A tryptophan, the only one in its chain, lies on a helix of our target and offers a binder a broad, flat ring to rest against. The target is the archaeal UPF0147 protein LFW35_00483, and its partner is a 94-residue minibinder.

Here is the target: MDKKMQDIIEMLEIVTGDTSVPKNIRKALTEARDKLKSNDDLPVKVSSAVYSLDSVSEDINMPMHARTQIWTILSALEGIKTE

And here is the starting design: PSREMRKFFRDLRRLFGIALFVLKGRASPEDVKEKLKEIARKHPQFRREFRRELKEHVEGLEKFAELSGKETPEERERRLKVKKILEDFIEELR

Predicted structure:
Amino acid sequence: MDKKMQDIIEMLEIVTGDTSVPKNIRKALTEARDKLKSNDDLPVKVSSAVYSLDSVSEDINMPMHARTQIWTILSALEGIKTE
Amino acid sequence: PSREMRKFFRDLRRLFGIALFVLKGRASPEDVKEKLKEIARKHPQFRREFRRELKEHVEGLEKFAELSGKETPEERERRLKVKKILEDFIEELR
């Protein structure tokens, strides 16, 4: 397992535990985490996780710190996809 | 948002990803410095927005460490280094 992938999953686990984040956003984070932990091929996992997170990335109800964290996760996932 | 602003936010998002990997010891703090300079050069029209977003990013790094509750001494050292790099650059953008 790529150490960068482990870092992303860890960040997702931390952020999904933040109860200050609205429920719909935490659901999207949980879905992304679960997809990255699945047994699917790497490109499939990453694309599926990105899809879940993109669905909430522009949500107006998102707390500022959560937006930063989701953007960080999306960027890190995009870095894995290119190699 | 305009096409130019979307490009700026895309580059800014890439910076945040690099910062995570520096915190985790996968990338060098110099990669953060290089990306900061690149964004400032490519998007001089968004200087105020860039400065504002960097301040929010510093706060986000502190919040993430707080939420984690498991930060290692090595991760803390790298986080403080990234924080200083960001803060120095925030002052340069003044």

Every structure and every change in binding that follows comes from a computer prediction, with nothing measured in the lab.

That tryptophan is W71. The binder's first helix covers it with F9, R13 and F16, then runs toward a charged patch made of target K3, K4, D7 and E10. The binder's third helix lies along target M64, H65 and R67 and reaches M11, I14 and D18. Each step makes one replacement in the binder and is compared with the running best.

We begin with K24M, near the end of the first helix, and computed binding goes down. The lysine rests against target D7 and forms a salt bridge with E10. Methionine has a similar reach but no charge, which may explain the loss, though the variant cannot be placed reliably on the target.

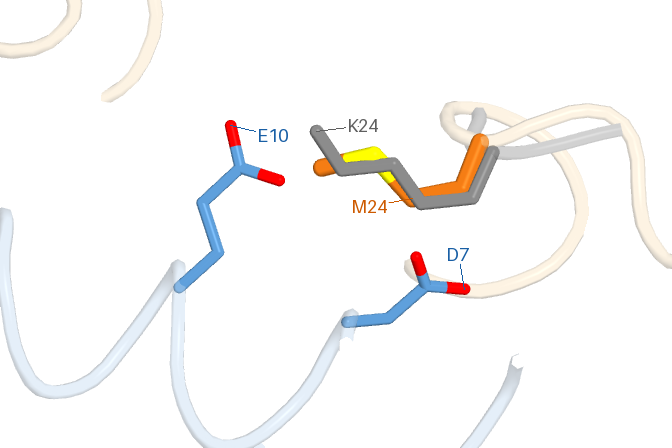
K24M beside target D7 and E10, with the old side chain in gray, the new one in orange and target residues in blue. Each close-up shows one of several predicted models, with close polar atoms joined by dashes; a bond that most other predictions lack is treated as absent in the text.

Next comes R26Q, in the loop after that helix, and it is predicted to bind worse. The arginine lies against target K3 and K4, despite the like charge of K3, and pairs with D7. Neutral glutamine cannot make that salt bridge, but its actual contacts are too uncertain to describe.

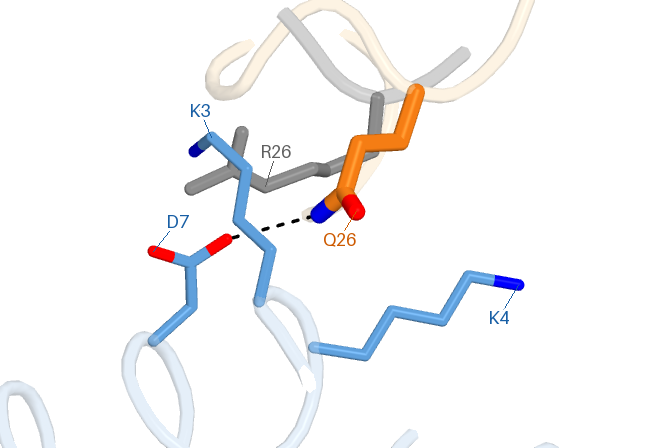
R26Q with target K3, K4 and D7.

R26K keeps the positive charge, and it is strongly disfavored by the calculation. Again there is no dependable model of the complex. Charge alone seems insufficient, so perhaps target D7 needs the reach and hydrogen-bonding geometry of arginine's flat guanidinium group.

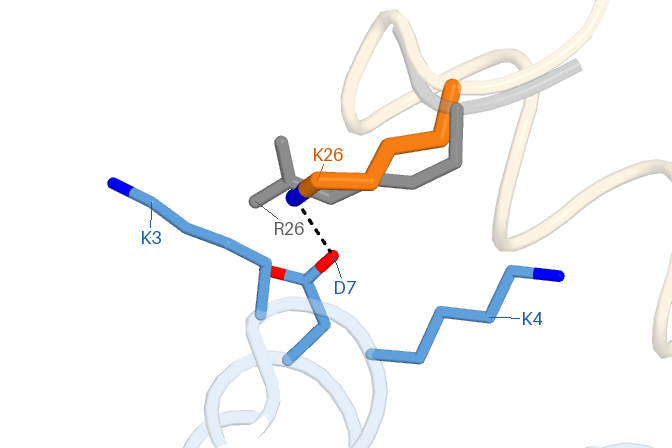
R26K with target K3, K4 and D7.

With R26M, computed binding falls sharply. Methionine could in principle lie along the target's lysines, but it offers D7 no charged partner, and the calculation settles on no clear arrangement. The starting design is still the running best.

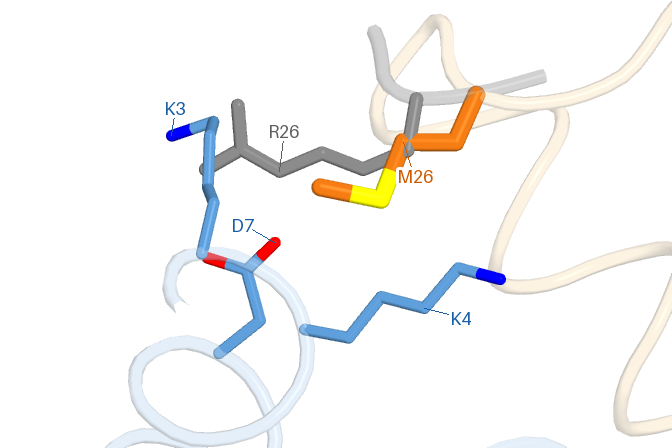
R26M with target K3, K4 and D7.

Back on the first helix, R14K is predicted to bind better. Both arginine and lysine make a backbone hydrogen bond with target S75, so the contacts do not explain the gain. We carry K14 forward.

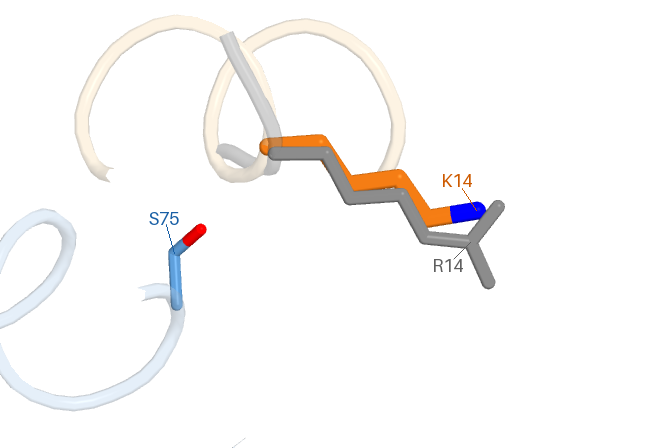
R14K beside target S75.

On the third helix, L67F is predicted to bind much worse. Leucine touches target D18, in a loop, while phenylalanine touches I14 and G17 as well. Wider contact need not mean a better fit, and the rigid ring may sit awkwardly where the target's helix ends.

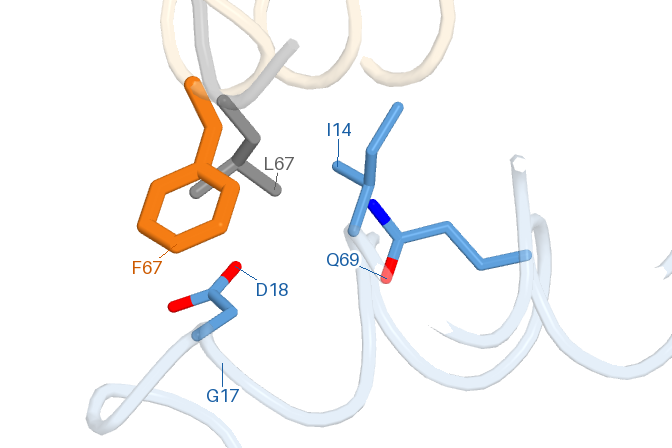
L67F among target I14, G17, D18 and Q69.

The next step, K14Y, sends computed binding steeply down. Lysine has its backbone hydrogen bond with target S75, whereas the tyrosine variant has no trustworthy placement. A flexible, positive side chain may suit this position better than a bulky ring, and K14 stays.

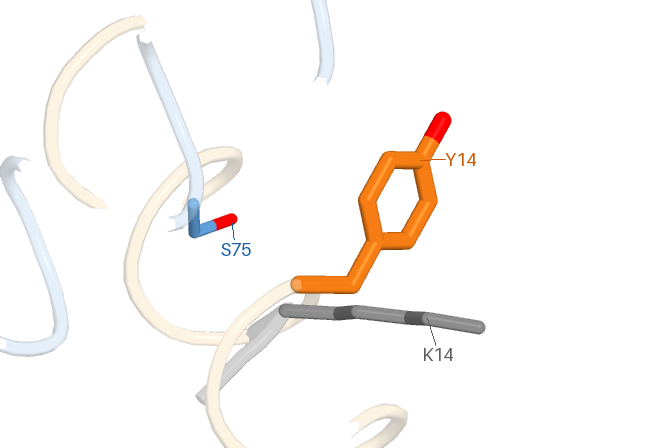
K14Y beside target S75.

In the binder's loop, R26I is heavily disfavored by the calculation. We cannot say where this variant sits, but short, branched isoleucine cannot reproduce the salt bridge to target D7. Taken together, the replacements here suggest a need for both the charge and the shape of arginine.

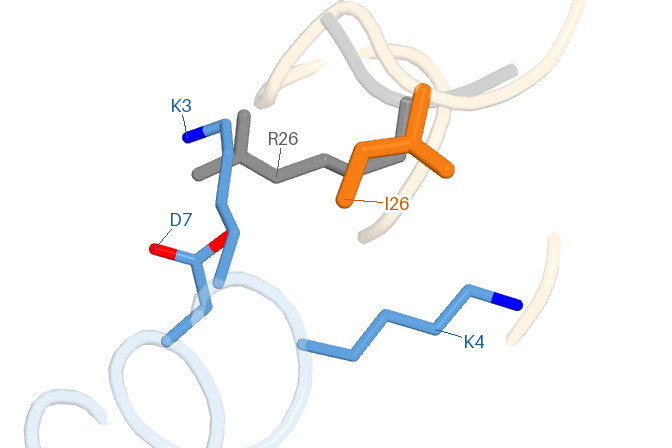
R26I with target K3, K4 and D7.

Now we try F16Y, in the first helix, and computed binding goes up. Either ring lies against target T68, W71 and T72. Tyrosine's hydroxyl may suit the partly polar surface of the threonines, although no new hydrogen bond appears. Y16 joins K14 in the running best.

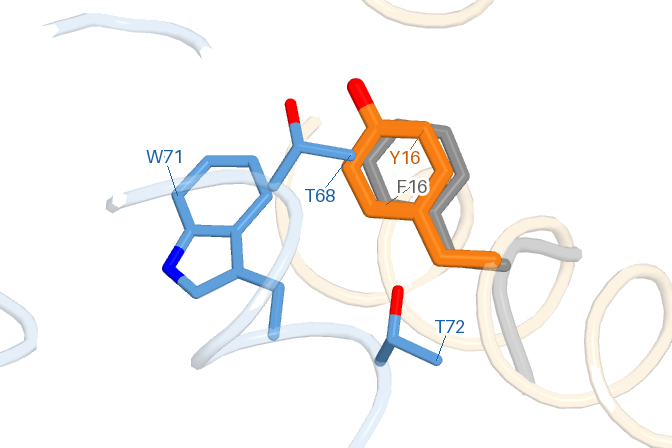
F16Y against target T68, W71 and T72.

E53R reverses a charge on the third helix, and the calculation favors it. Locally that is surprising, since a salt bridge with target R67 gives way to neighboring positive charges. But look along the helix: binder E56 now pairs with R67, binder E59 meets target M64, and binder L67 reaches target I14. Releasing R67 may let the whole helix settle more favorably. We keep R53.

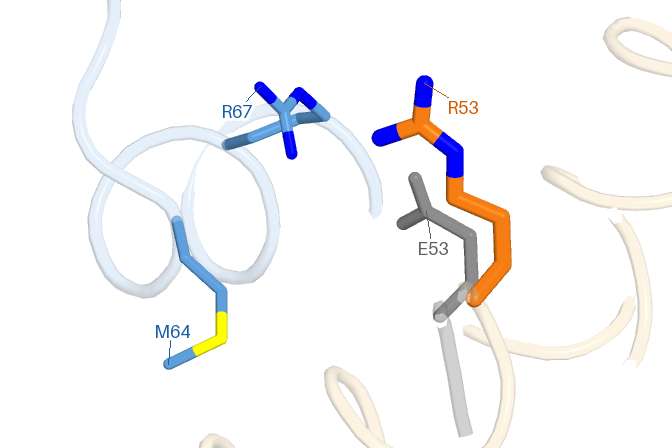
E53R near target M64 and R67.

R13V, on the first helix, is predicted to bind far worse. Arginine lies across target W71 and L74. Valine keeps W71 and the backbone hydrogen bond with S75, and also touches S75, but it no longer reaches L74. Elsewhere, binder L12, K14 and L67 lose their contacts with target W71, S75 and V15, respectively. The long side chain probably helps seat the binder.

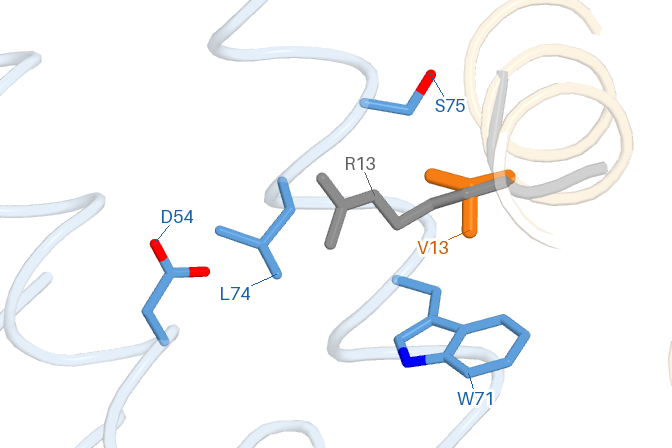
R13V with target D54, W71, L74 and S75.

With L67R, computed binding drops a long way. In the running best, leucine now touches target I14, V15 and D18. Arginine gains a salt bridge with D18 but gives up the hydrophobic contacts, and binder F64 also loses V15. An ion pair apparently cannot repay that lost packing.

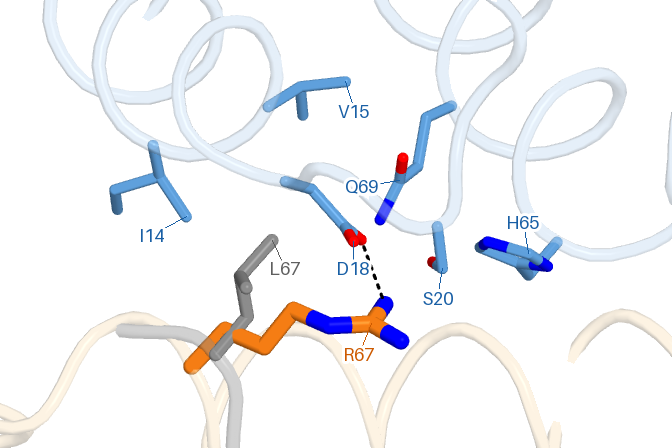
L67R with target I14, V15, D18 and S20.

A turn away on the same helix, F64Y leaves computed binding about the same. Both rings contact target M11, I14 and V15, although binder L67 slips off I14 and V15 in the variant. The hydroxyl seems tolerated without offering an advantage, so F64 stays.

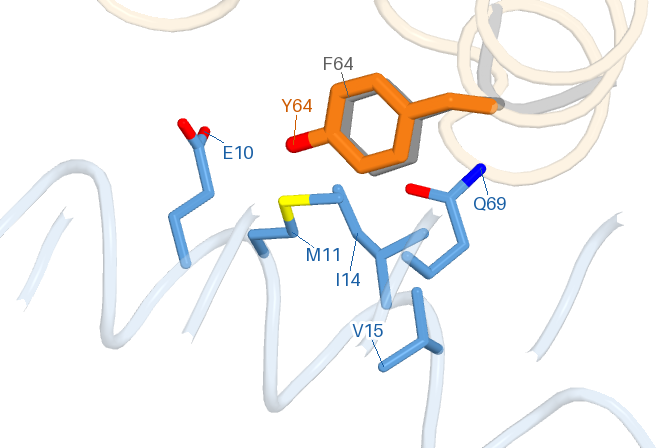
F64Y with target E10, M11, I14, V15 and Q69.

Y16L is strongly disfavored by the calculation. Leucine still touches target T68, W71 and T72, yet on the third helix binder E59 loses target M64, and binder L67 loses I14 and V15. An aromatic ring at position 16 may hold the binder at an angle that supports those distant contacts.

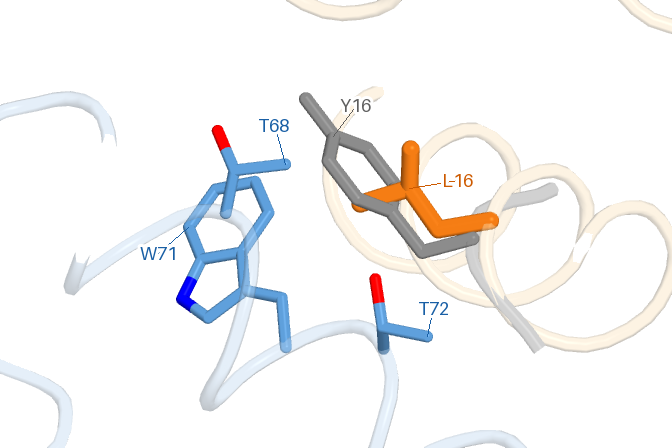
Y16L against target T68, W71 and T72.

Then comes L67H, which is predicted to bind much worse. Of leucine's target partners, histidine retains only D18. Binder F64 also loses target V15, and binder K70 loses a salt bridge with target E10. Alongside phenylalanine and arginine, this suggests a spot shaped for a compact aliphatic side chain.

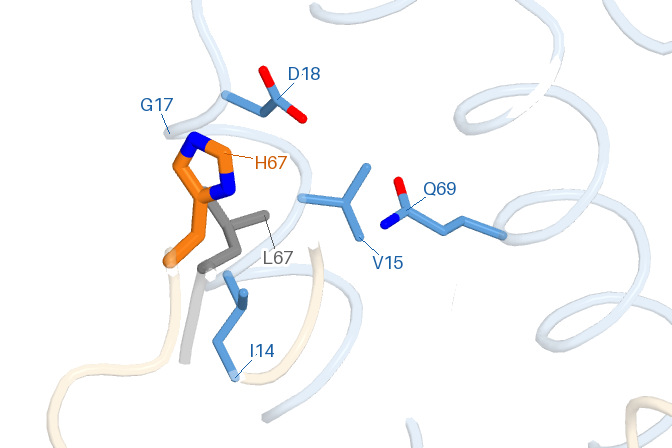
L67H among target I14, V15, G17, D18 and Q69.

Earlier in the third helix, E56H lowers computed binding. Histidine keeps glutamate's contact with target M64 but lacks its salt bridge to R67. Binder E59 also leaves M64, and binder K14 and G17 lose their backbone hydrogen bonds with target S75. A negative charge here appears to help position the binder.

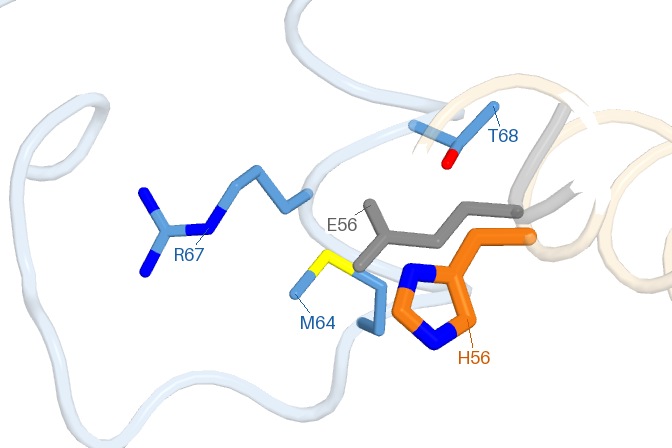
E56H near target M64, R67 and T68.

R53Q is predicted to bind worse. Glutamine removes the like-charge pairing and forms a hydrogen bond with target R67, but the contacts that binder E56, E59 and L67 gained with arginine disappear. This fits our earlier inference: glutamate or glutamine at position 53 may draw R67 away from E56.

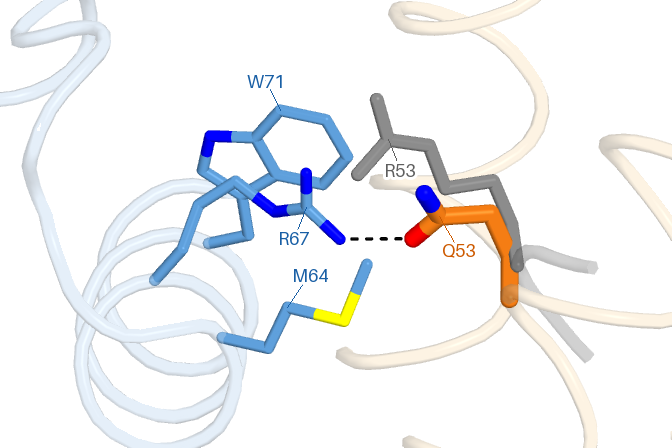
R53Q near target M64, R67 and W71.

With F64I, predicted binding is essentially unchanged. Isoleucine keeps target M11 and trades I14 and V15 for T68 and Q69, while binder K70 loses its salt bridge with target E10. This position seems to allow more than one way of packing, and the running best keeps phenylalanine.

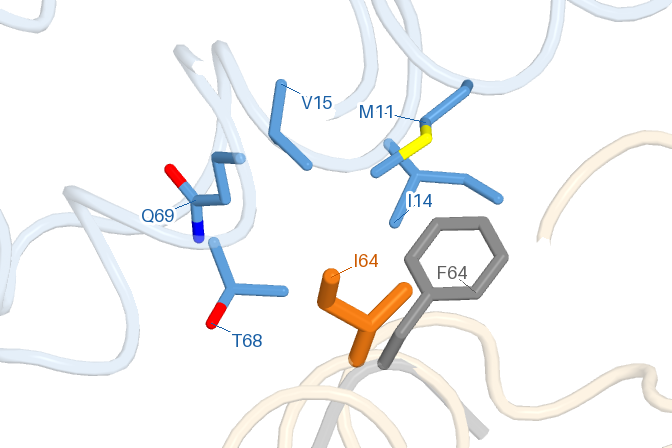
F64I among target M11, I14, V15, T68 and Q69.

The best design in this series therefore carries R14K, F16Y and E53R. It is predicted to bind far better than the start, and its interface is modelled with confidence.

Here is its sequence: PSREMRKFFRDLRKLYGIALFVLKGRASPEDVKEKLKEIARKHPQFRREFRRRLKEHVEGLEKFAELSGKETPEERERRLKVKKILEDFIEELR

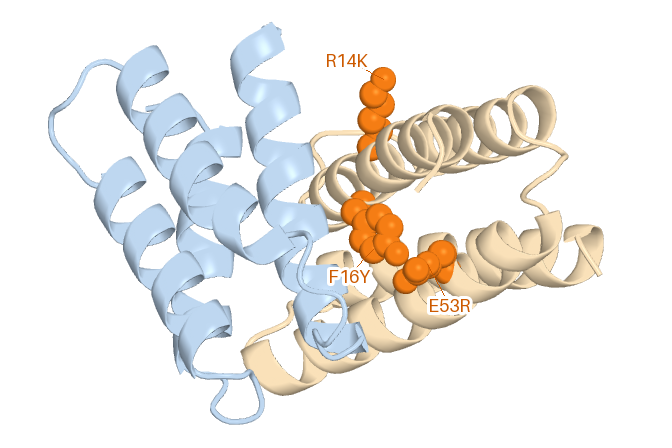
The whole final complex, with the target in pale blue, the binder in pale orange and the side chains that differ from the start as orange spheres.

So what does this target want from a binder? Around its W71, the predictions favor an aromatic ring at binder position 16, tyrosine ahead of phenylalanine, and a long arginine at 13. They prefer lysine at 14, for reasons the contacts leave open. Facing target E10 and D7, they favor lysine at 24 and specifically arginine at 26.

Along the binder's third helix, they favor glutamate at 56 to pair with target R67, arginine at 53, which seems to leave that pairing free, and leucine at 67 against target I14 and V15. Position 64 is more forgiving, accepting phenylalanine, tyrosine or isoleucine against target M11.

The predictions argue against removing the charges at 24, 26 and 56, shrinking the side chains at 13 and 16, or putting a ring at 14 or 67. They also argue against a local salt bridge at 53 or 67 when it comes at the cost of packing across the wider interface.